A nanobody against Sedlin from Taphrinales

The starting design was a nanobody of 113 residues that sat against a helical face of Sedlin from Taphrinales and reached over to a neighbouring loop. All structures and outcomes described here are computed predictions rather than laboratory measurements. Residues are numbered sequentially along each chain, not by an antibody numbering scheme.

Target sequence: MITLVGVIGRQDKPLYLKTYENERYSDARLIELAFAACDIFHERIETKARLNDSYFGRLIALEGILLFGSMSNTQIRFVIALQEKTVVINEGKVRHVLSRIQAEYTRAVMNPFHLARVDENGPIVSSNMDRAISQIVASWSHS

Starting design: DVQLVESGGGLVQPGGSLRLSCAASESISSISFMAWYRQGPGEQRELVAVITKSGGTWYADSVKGRFTISRDNAKNMVYLLMSNLRPEDTAVYYCNRGSGGPWGQGTQVTVSS

Computed backbone of the complex, before any changes:
Amino acid sequence: MITLVGVIGRQDKPLYLKTYENERYSDARLIELAFAACDIFHERIETKARLNDSYFGRLIALEGILLFGSMSNTQIRFVIALQEKTVVINEGKVRHVLSRIQAEYTRAVMNPFHLARVDENGPIVSSNMDRAISQIVASWSHS
Amino acid sequence: DVQLVESGGGLVQPGGSLRLSCAASESISSISFMAWYRQGPGEQRELVAVITKSGGTWYADSVKGRFTISRDNAKNMVYLLMSNLRPEDTAVYYCNRGSGGPWGQGTQVTVSS
Repeated sequence: MITLVGVIGRQDKPLYLKTYENERYSDARLIELAFAACDIFHERIETKARLNDSYFGRLIALEGILLFGSMSNTQIRFVIALQEKTVVINEGKVRHVLSRIQAEYTRAVMNPFHLARVDENGPIVSSNMDRAISQIVASWSHS
Repeated sequence: DVQLVESGGGLVQPGGSLRLSCAASESISSISFMAWYRQGPGEQRELVAVITKSGGTWYADSVKGRFTISRDNAKNMVYLLMSNLRPEDTAVYYCNRGSGGPWGQGTQVTVSS
């Protein structure tokens, strides 16, 4: 099940961070892992040949929790945390979820009033985005 | 082994301000993030603020708009500027690099009602 969704802007600014119920780790620990993932993104961009797609795959693996990530061509990073007891993860499903989160980010930031009147790299405050992300998280168990 | 020493706590009136300091034993410029935590009486330790090595910041909702985290890599220091303090901010404050490393003794902040 998805326990965290993160959208991280330039200079590691958190544009959206939300935790969901989980059995293994505190919300604080999940948020820490999302920020640790920033460093892993940076390292992979600089030291390893990037794939020609936006998907970065698994960023962090701990007991019972996996973090996966992707990055847009504008260098916005998307992160999810999965609480899973199995080692087999359908990465096609992960790719799809990350692409849906990116689409909701794009919808939220294409609003000219949001970009012009809120800090240019500031947090996204949108009830529509909260609703859309919650639906994506809920659909993980049913897809 | 990064050792972290918190200081700057004290007794303050509601609405007051304090600046907490966190001195690191080695360079913090390469550390992914630094964070402040707090633990009130009989409570679990709670994440308060985060600063990444690129300067990105995050704040818990309970302190957003009142607290500011910052870092000075040249001095190996992390700071927490706390303003408009409330009695519920009373806690021992800790800094850490995350990942469950050893905790320091912290610095006590007491906001008298």

The target's helix offered a hydrophobic patch around Phe35, flanked by the acidic Glu32 and Asp39. The binder covered Phe35 with Phe33 of CDR1 and with Val50, Thr52 and Trp58 of CDR2. Its framework also took part, with Tyr37 hydrogen bonding to the target's Glu32 and Leu47 resting on the target's Ala28 and Ile31. The target's Asp39 accepted a hydrogen bond from the binder's Ser32 and formed a salt bridge with its Lys53. Beside the helix, the binder's Thr52 and Ser54 hydrogen bonded to the target's Asp12, while Gly56 made a backbone-to-backbone hydrogen bond with the target's Gln11.

Each trial modified the working design, the best found up to that point, and was compared with it.

In trial 1, with S54H/W58M, the binder was predicted to bind much less tightly. The variant could not be placed on the target with confidence. In CDR2, Ser54 had bonded to the target's Asp12, and Trp58 had spread across the target's Pro14, Ile31 and Phe35. Methionine cannot supply the broad surface of an indole, and histidine may have fitted poorly in place of serine, but the two effects could not be separated.

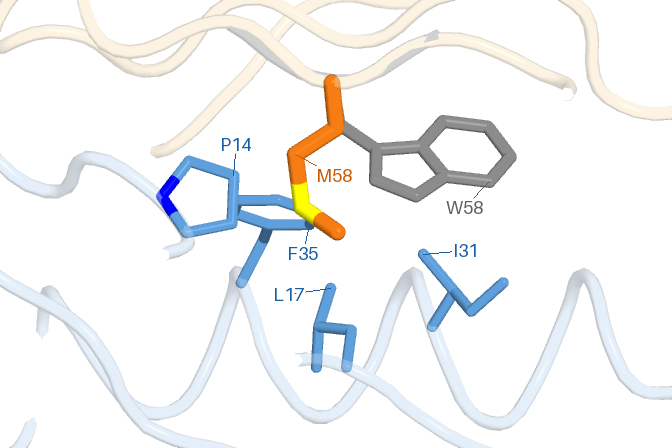
W58M, with the variant laid onto the earlier design's pose, showing the old side chain in gray, the new one in orange and the target's Pro14, Leu17, Ile31 and Phe35 in blue. Each close-up shows one of several predicted models, with close polar atoms joined by dashes; the description keeps to bonds found in a majority of the models.

Trial 2 set the K53G/S99K variant against the working design, and its predicted binding was far weaker, with no reliable pose. Glycine removed the side chain that had paired with the target's Asp39. In CDR3, Ser99 had only grazed the target's Arg29 and Glu32, so lysine there could have met either charge. Loss of the salt bridge was a plausible cause, though it was not tested alone.

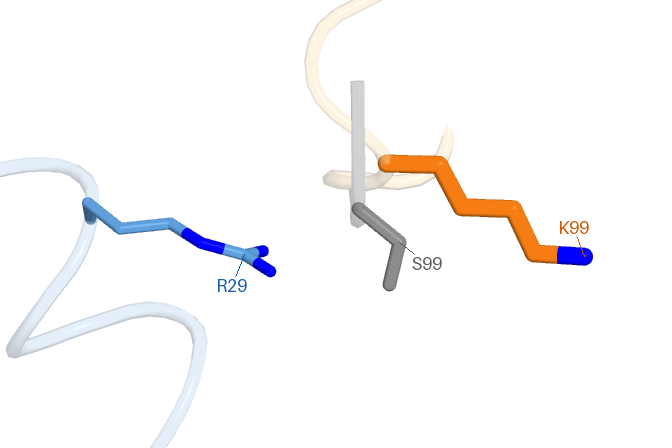
S99K beside the target's Arg29.

For the binder carrying S32D/G56N in trial 3, the modelled association was strongly disfavored. Again no dependable pose emerged. Aspartate put a negative charge where Ser32 had bonded to the target's negative Asp39. Asparagine, less conformationally free than glycine, may have disturbed the backbone that met the target's Gln11. Either could have been responsible.

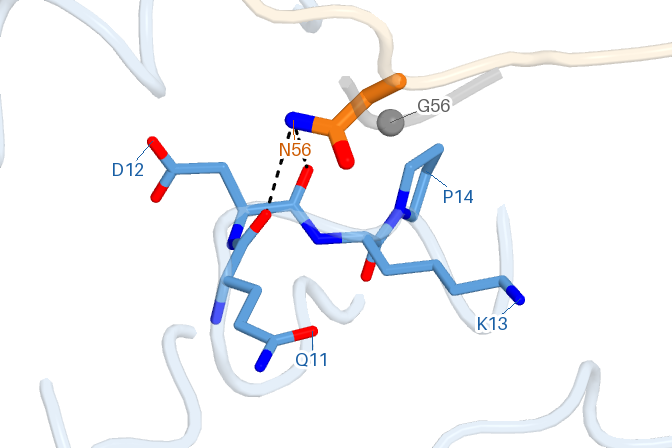
G56N near the target's Gln11, Asp12, Lys13 and Pro14.

In trial 4, with S54M, the binder was predicted to bind more tightly. Methionine gave up serine's hydrogen bond to the target's Asp12, but still lay against Gln11 and Asp12 and now reached His42. The added packing from a longer, flexible side chain apparently outweighed the lost bond. S54M was carried into the working design.

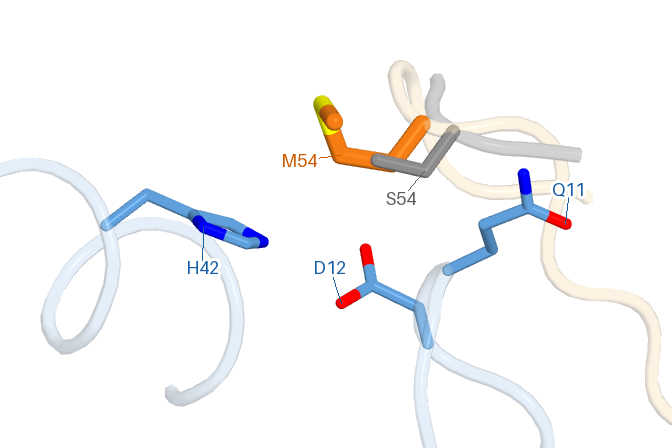
S54M with the target's Gln11, Asp12 and His42.

The S32K variant of trial 5 was expected to bind far more weakly than the working design. Ser32 had fitted against the target's Asp39 and hydrogen bonded to it, whereas the lysine variant had no credible pose. A positive charge beside an aspartate looks attractive on paper, but this CDR1 position may have had too little room for a long side chain.

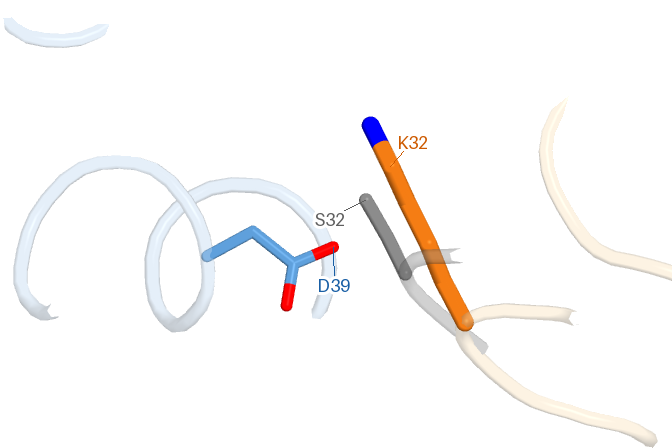
S32K next to the target's Asp39.

With I31N in trial 6, the computed association was less favorable. The binder's Ile31, in CDR1, had made no lasting contact with the target, and asparagine only brushed the target's Asp39. Elsewhere, however, Ser32 and Lys53 lost their bonds to Asp39, and Leu47 left the target's Ala28. The isoleucine may have supported the loop that positioned its neighbours, a reminder that a residue can matter without touching the target.

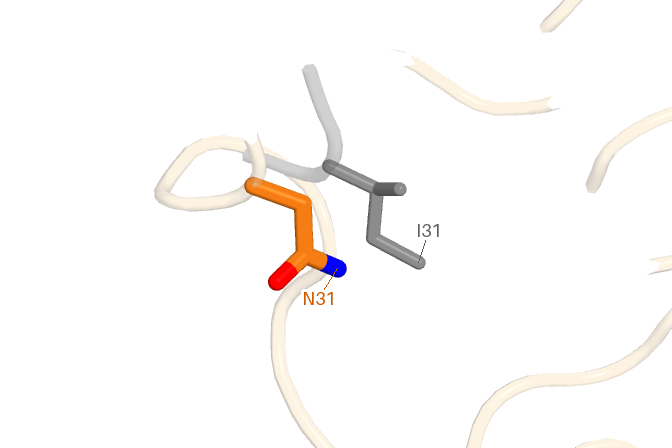
I31N, with no target residue close enough to be drawn.

In trial 7, with F33M, the binder was predicted to hold the target much less tightly. Phe33 had packed against the target's Glu32, Phe35 and Ala36, but methionine kept only the contact with Glu32. Both side chains are hydrophobic, so the result suggested that the flat, rigid shape of the ring was needed to cover this stretch of helix.

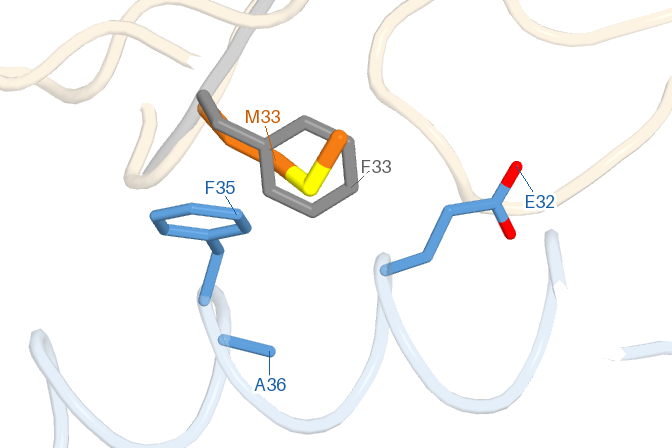
F33M with the target's Glu32, Phe35 and Ala36.

The V50P/G98N variant of trial 8 was far weaker in the prediction. Proline in CDR2 still touched the target's Phe35, as valine had, and asparagine in CDR3 skimmed the target's Glu32, as glycine had. The losses lay elsewhere, in the packing of Tyr37 on Glu32 and the salt bridge from Lys53 to Asp39. Both substitutions restrict the backbone, and either may have shifted how the binder sat.

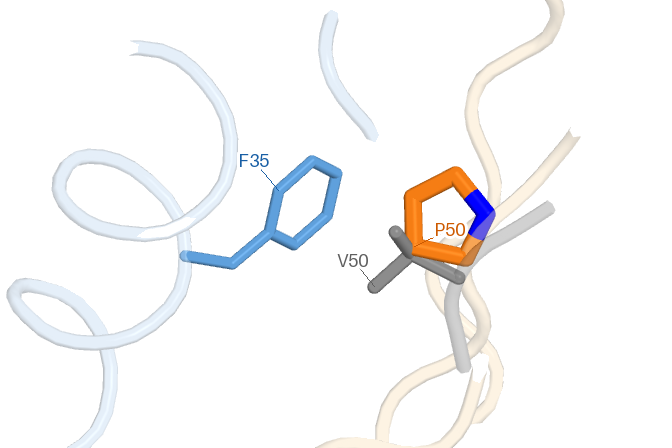
V50P against the target's Phe35.

For the binder carrying F33Y/M54R in trial 9, the predicted association was favored over that of the working design. Tyr33 kept an aromatic ring on the target's Glu32 and Ala36 and added a hydrogen bond to Glu32, although it no longer packed on Phe35. Arg54 formed salt bridges with the target's Asp12 and Asp39 and a hydrogen bond to the backbone of Cys38. These gains seemed to outweigh its nearness to the target's like-charged Arg77 and the loss of contact between the binder's Trp58 and the target's Pro14. The trial could not divide the credit, and both substitutions were carried forward.

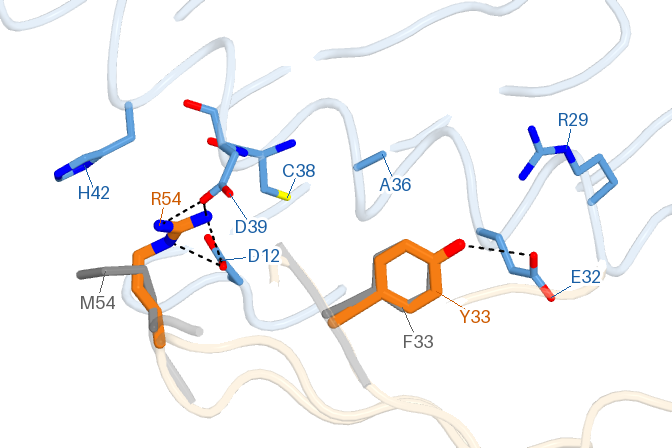
M54R and F33Y among the target's Asp12, Arg29, Glu32, Ala36, Cys38, Asp39 and His42.

In trial 10, with K53Q/R54G, the binder was predicted to bind much less tightly, and its placement became uncertain. The pair stripped CDR2 of the positive charges that had met the target's Asp12 and Asp39. Glutamine can hydrogen bond but cannot form a salt bridge, and glycine offered nothing to replace arginine's packing. Their separate costs remained unknown.

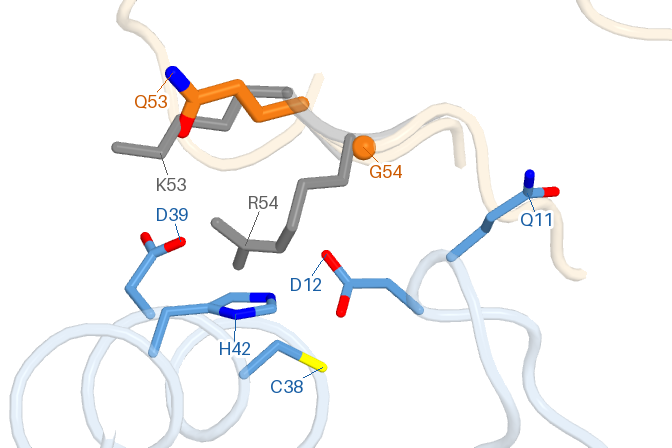
R54G and K53Q with the target's Gln11, Asp12, Cys38, Asp39 and His42.

The S32I variant of trial 11 had far weaker computed binding than the working design. Isoleucine touched the target's Asp39 but could not hydrogen bond to it as serine had. Although Trp58 regained the target's Pro14, Tyr33 lost its packing on Ala36, Tyr37 on Glu32 and Arg54 on Asp39. Like the lysine result, this suggested a site suited to a small hydroxyl side chain.

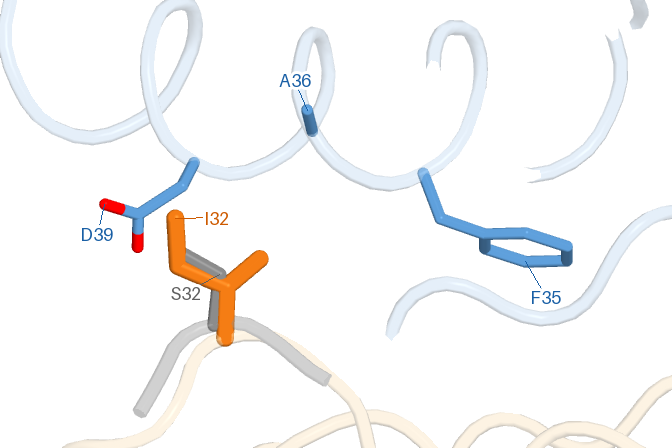
S32I near the target's Phe35, Ala36 and Asp39.

For S32R/R54K in trial 12, the modelled association was strongly disfavored, and no trustworthy pose was found. A bulky side chain again displaced the serine that bonded to the target's Asp39, while lysine replaced the arginine that linked Asp12 and Asp39. Extra positive charge did not rescue the variant, and the blame could not be assigned from this pair.

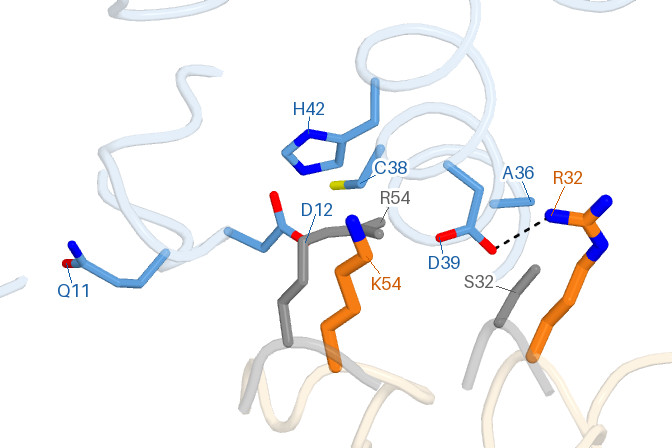
R54K and S32R with the target's Gln11, Asp12, Ala36, Cys38, Asp39 and His42.

In trial 13, with R54K alone, the binder was predicted to bind much less tightly. Lysine lay along the target's Gln11, Asp12 and His42, but made neither the salt bridges nor the bond to the Cys38 backbone. Arginine's guanidinium group can donate hydrogen bonds in several directions at once, which lysine's compact amine apparently could not reproduce here. Methionine had made the same contacts as lysine, so lysine may also have paid for confining an unpaired charge.

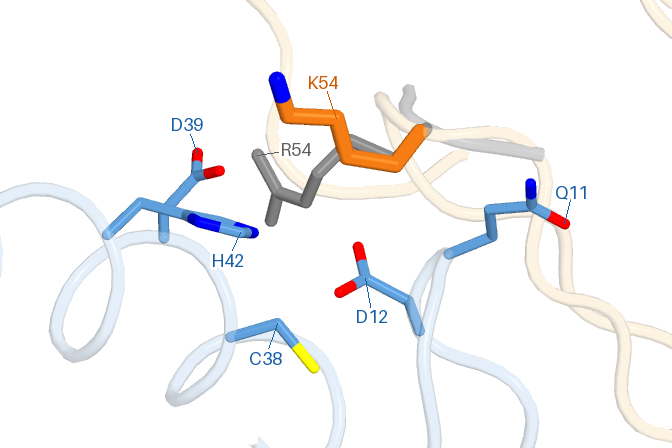
R54K with the target's Gln11, Asp12, Cys38, Asp39 and His42.

The S99R variant of trial 14 and the working design were predicted to bind about equally. By this stage, Ser99 hydrogen bonded to the target's Glu32 through both its backbone and its side chain. Arginine made no persistent contact, and Arg54 lost its packing on the target's Asp39. The contacts did not explain why this cost so little, though the CDR3 bonds may have been dispensable. Ser99 was retained.

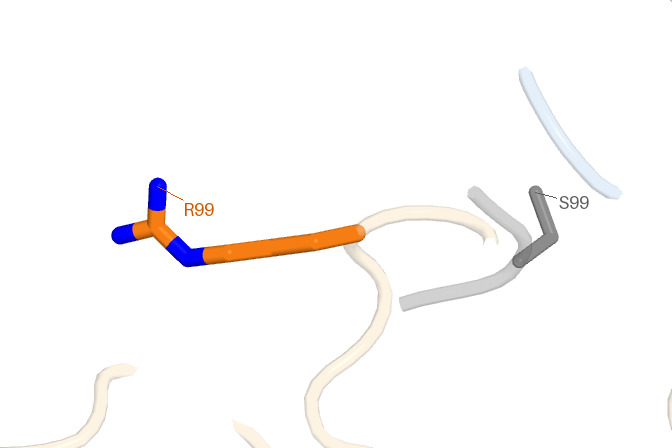
S99R, with the old binder laid onto the new pose and no target residue close enough to be drawn.

For the binder carrying T52S in trial 15, the computed association was more favorable. Serine, like threonine, hydrogen bonded to the target's Asp12 and packed against Asp12 and Phe35, so the contacts did not account for the gain. Removing a methyl group while keeping the hydroxyl may have let CDR2 settle more comfortably. T52S joined the working design.

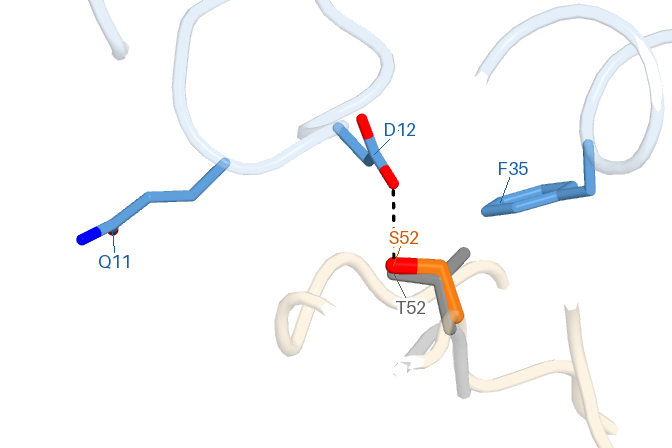
T52S with the target's Gln11, Asp12 and Phe35.

In trial 16, with V50P/G98N now applied to this later design, the binder was predicted to bind less tightly. Pro50 stayed on the target's Phe35, and Asn98 grazed the target's Arg29 rather than Glu32. The backbone of Tyr33 gained a hydrogen bond to the target's Asp39, but Lys53 again lost its salt bridge there. The penalty was smaller than in trial 8, yet the shared loss hinted at a similar disturbance.

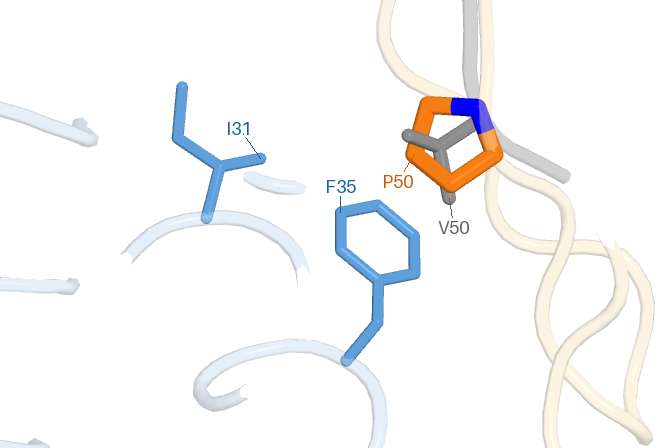
V50P beside the target's Ile31 and Phe35.

The R54M variant of trial 17 was expected to bind more weakly than the working design. Methionine preserved the packing on the target's Gln11, Asp12 and His42, but gave up the salt bridges and the bond to Cys38. Lys53 also lost its salt bridge to Asp39, and Ser99 its bonds to Glu32. This single substitution showed that arginine itself was preferred, probably because it combined methionine's reach with polar bonds.

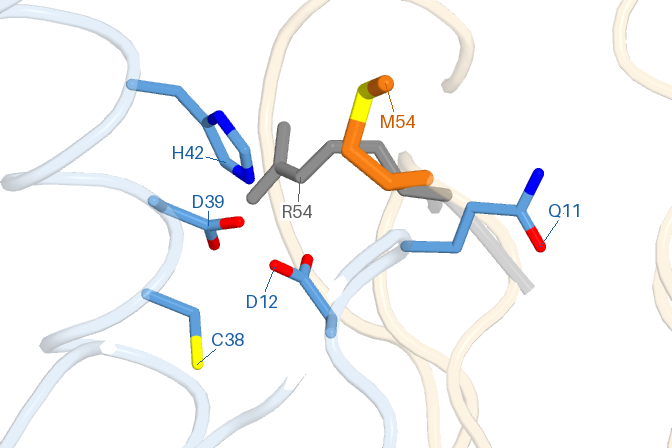
R54M with the target's Gln11, Asp12, Cys38, Asp39 and His42.

The best design overall was that of trial 15, which differed from the start by F33Y/T52S/S54R. It had a confidently modelled interface and was predicted to bind far better than the starting design.

Final design: DVQLVESGGGLVQPGGSLRLSCAASESISSISYMAWYRQGPGEQRELVAVISKRGGTWYADSVKGRFTISRDNAKNMVYLLMSNLRPEDTAVYYCNRGSGGPWGQGTQVTVSS

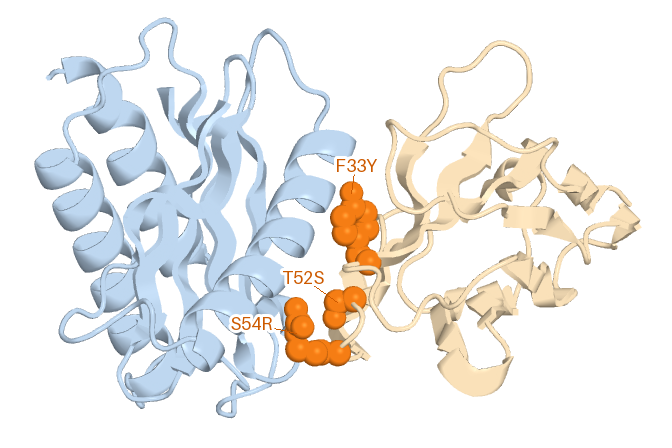
The whole final complex, with the target in pale blue, the binder in pale orange and the side chains that differ from the start as orange spheres.

For this target, the predictions favored hydrophobic cover over Phe35 together with precisely placed partners for Asp12, Glu32 and Asp39. On the binder, position 54 did best with arginine, which linked the two aspartates and the Cys38 backbone. Positions 32 and 52 favored serine, bonding to Asp39 and Asp12 respectively. Position 33 favored an aromatic ring, although tyrosine's advantage over phenylalanine was never isolated. Lys53, Gly56, Val50 and Trp58 were changed only in pairs, always unfavorably, so keeping their salt bridge, backbone bond and packing was the cautious choice. The framework's Tyr37 and Leu47 completed the interface but went untested, while position 99 tolerated arginine.

The predictions argued against larger side chains at binder position 32, methionine at 33, asparagine in place of the binder's Ile31, lysine as a stand-in for Arg54, and the V50P/G98N pair. Although the target's site was acidic, positive charge appeared to help only where the side chain had the room and geometry to reach a partner.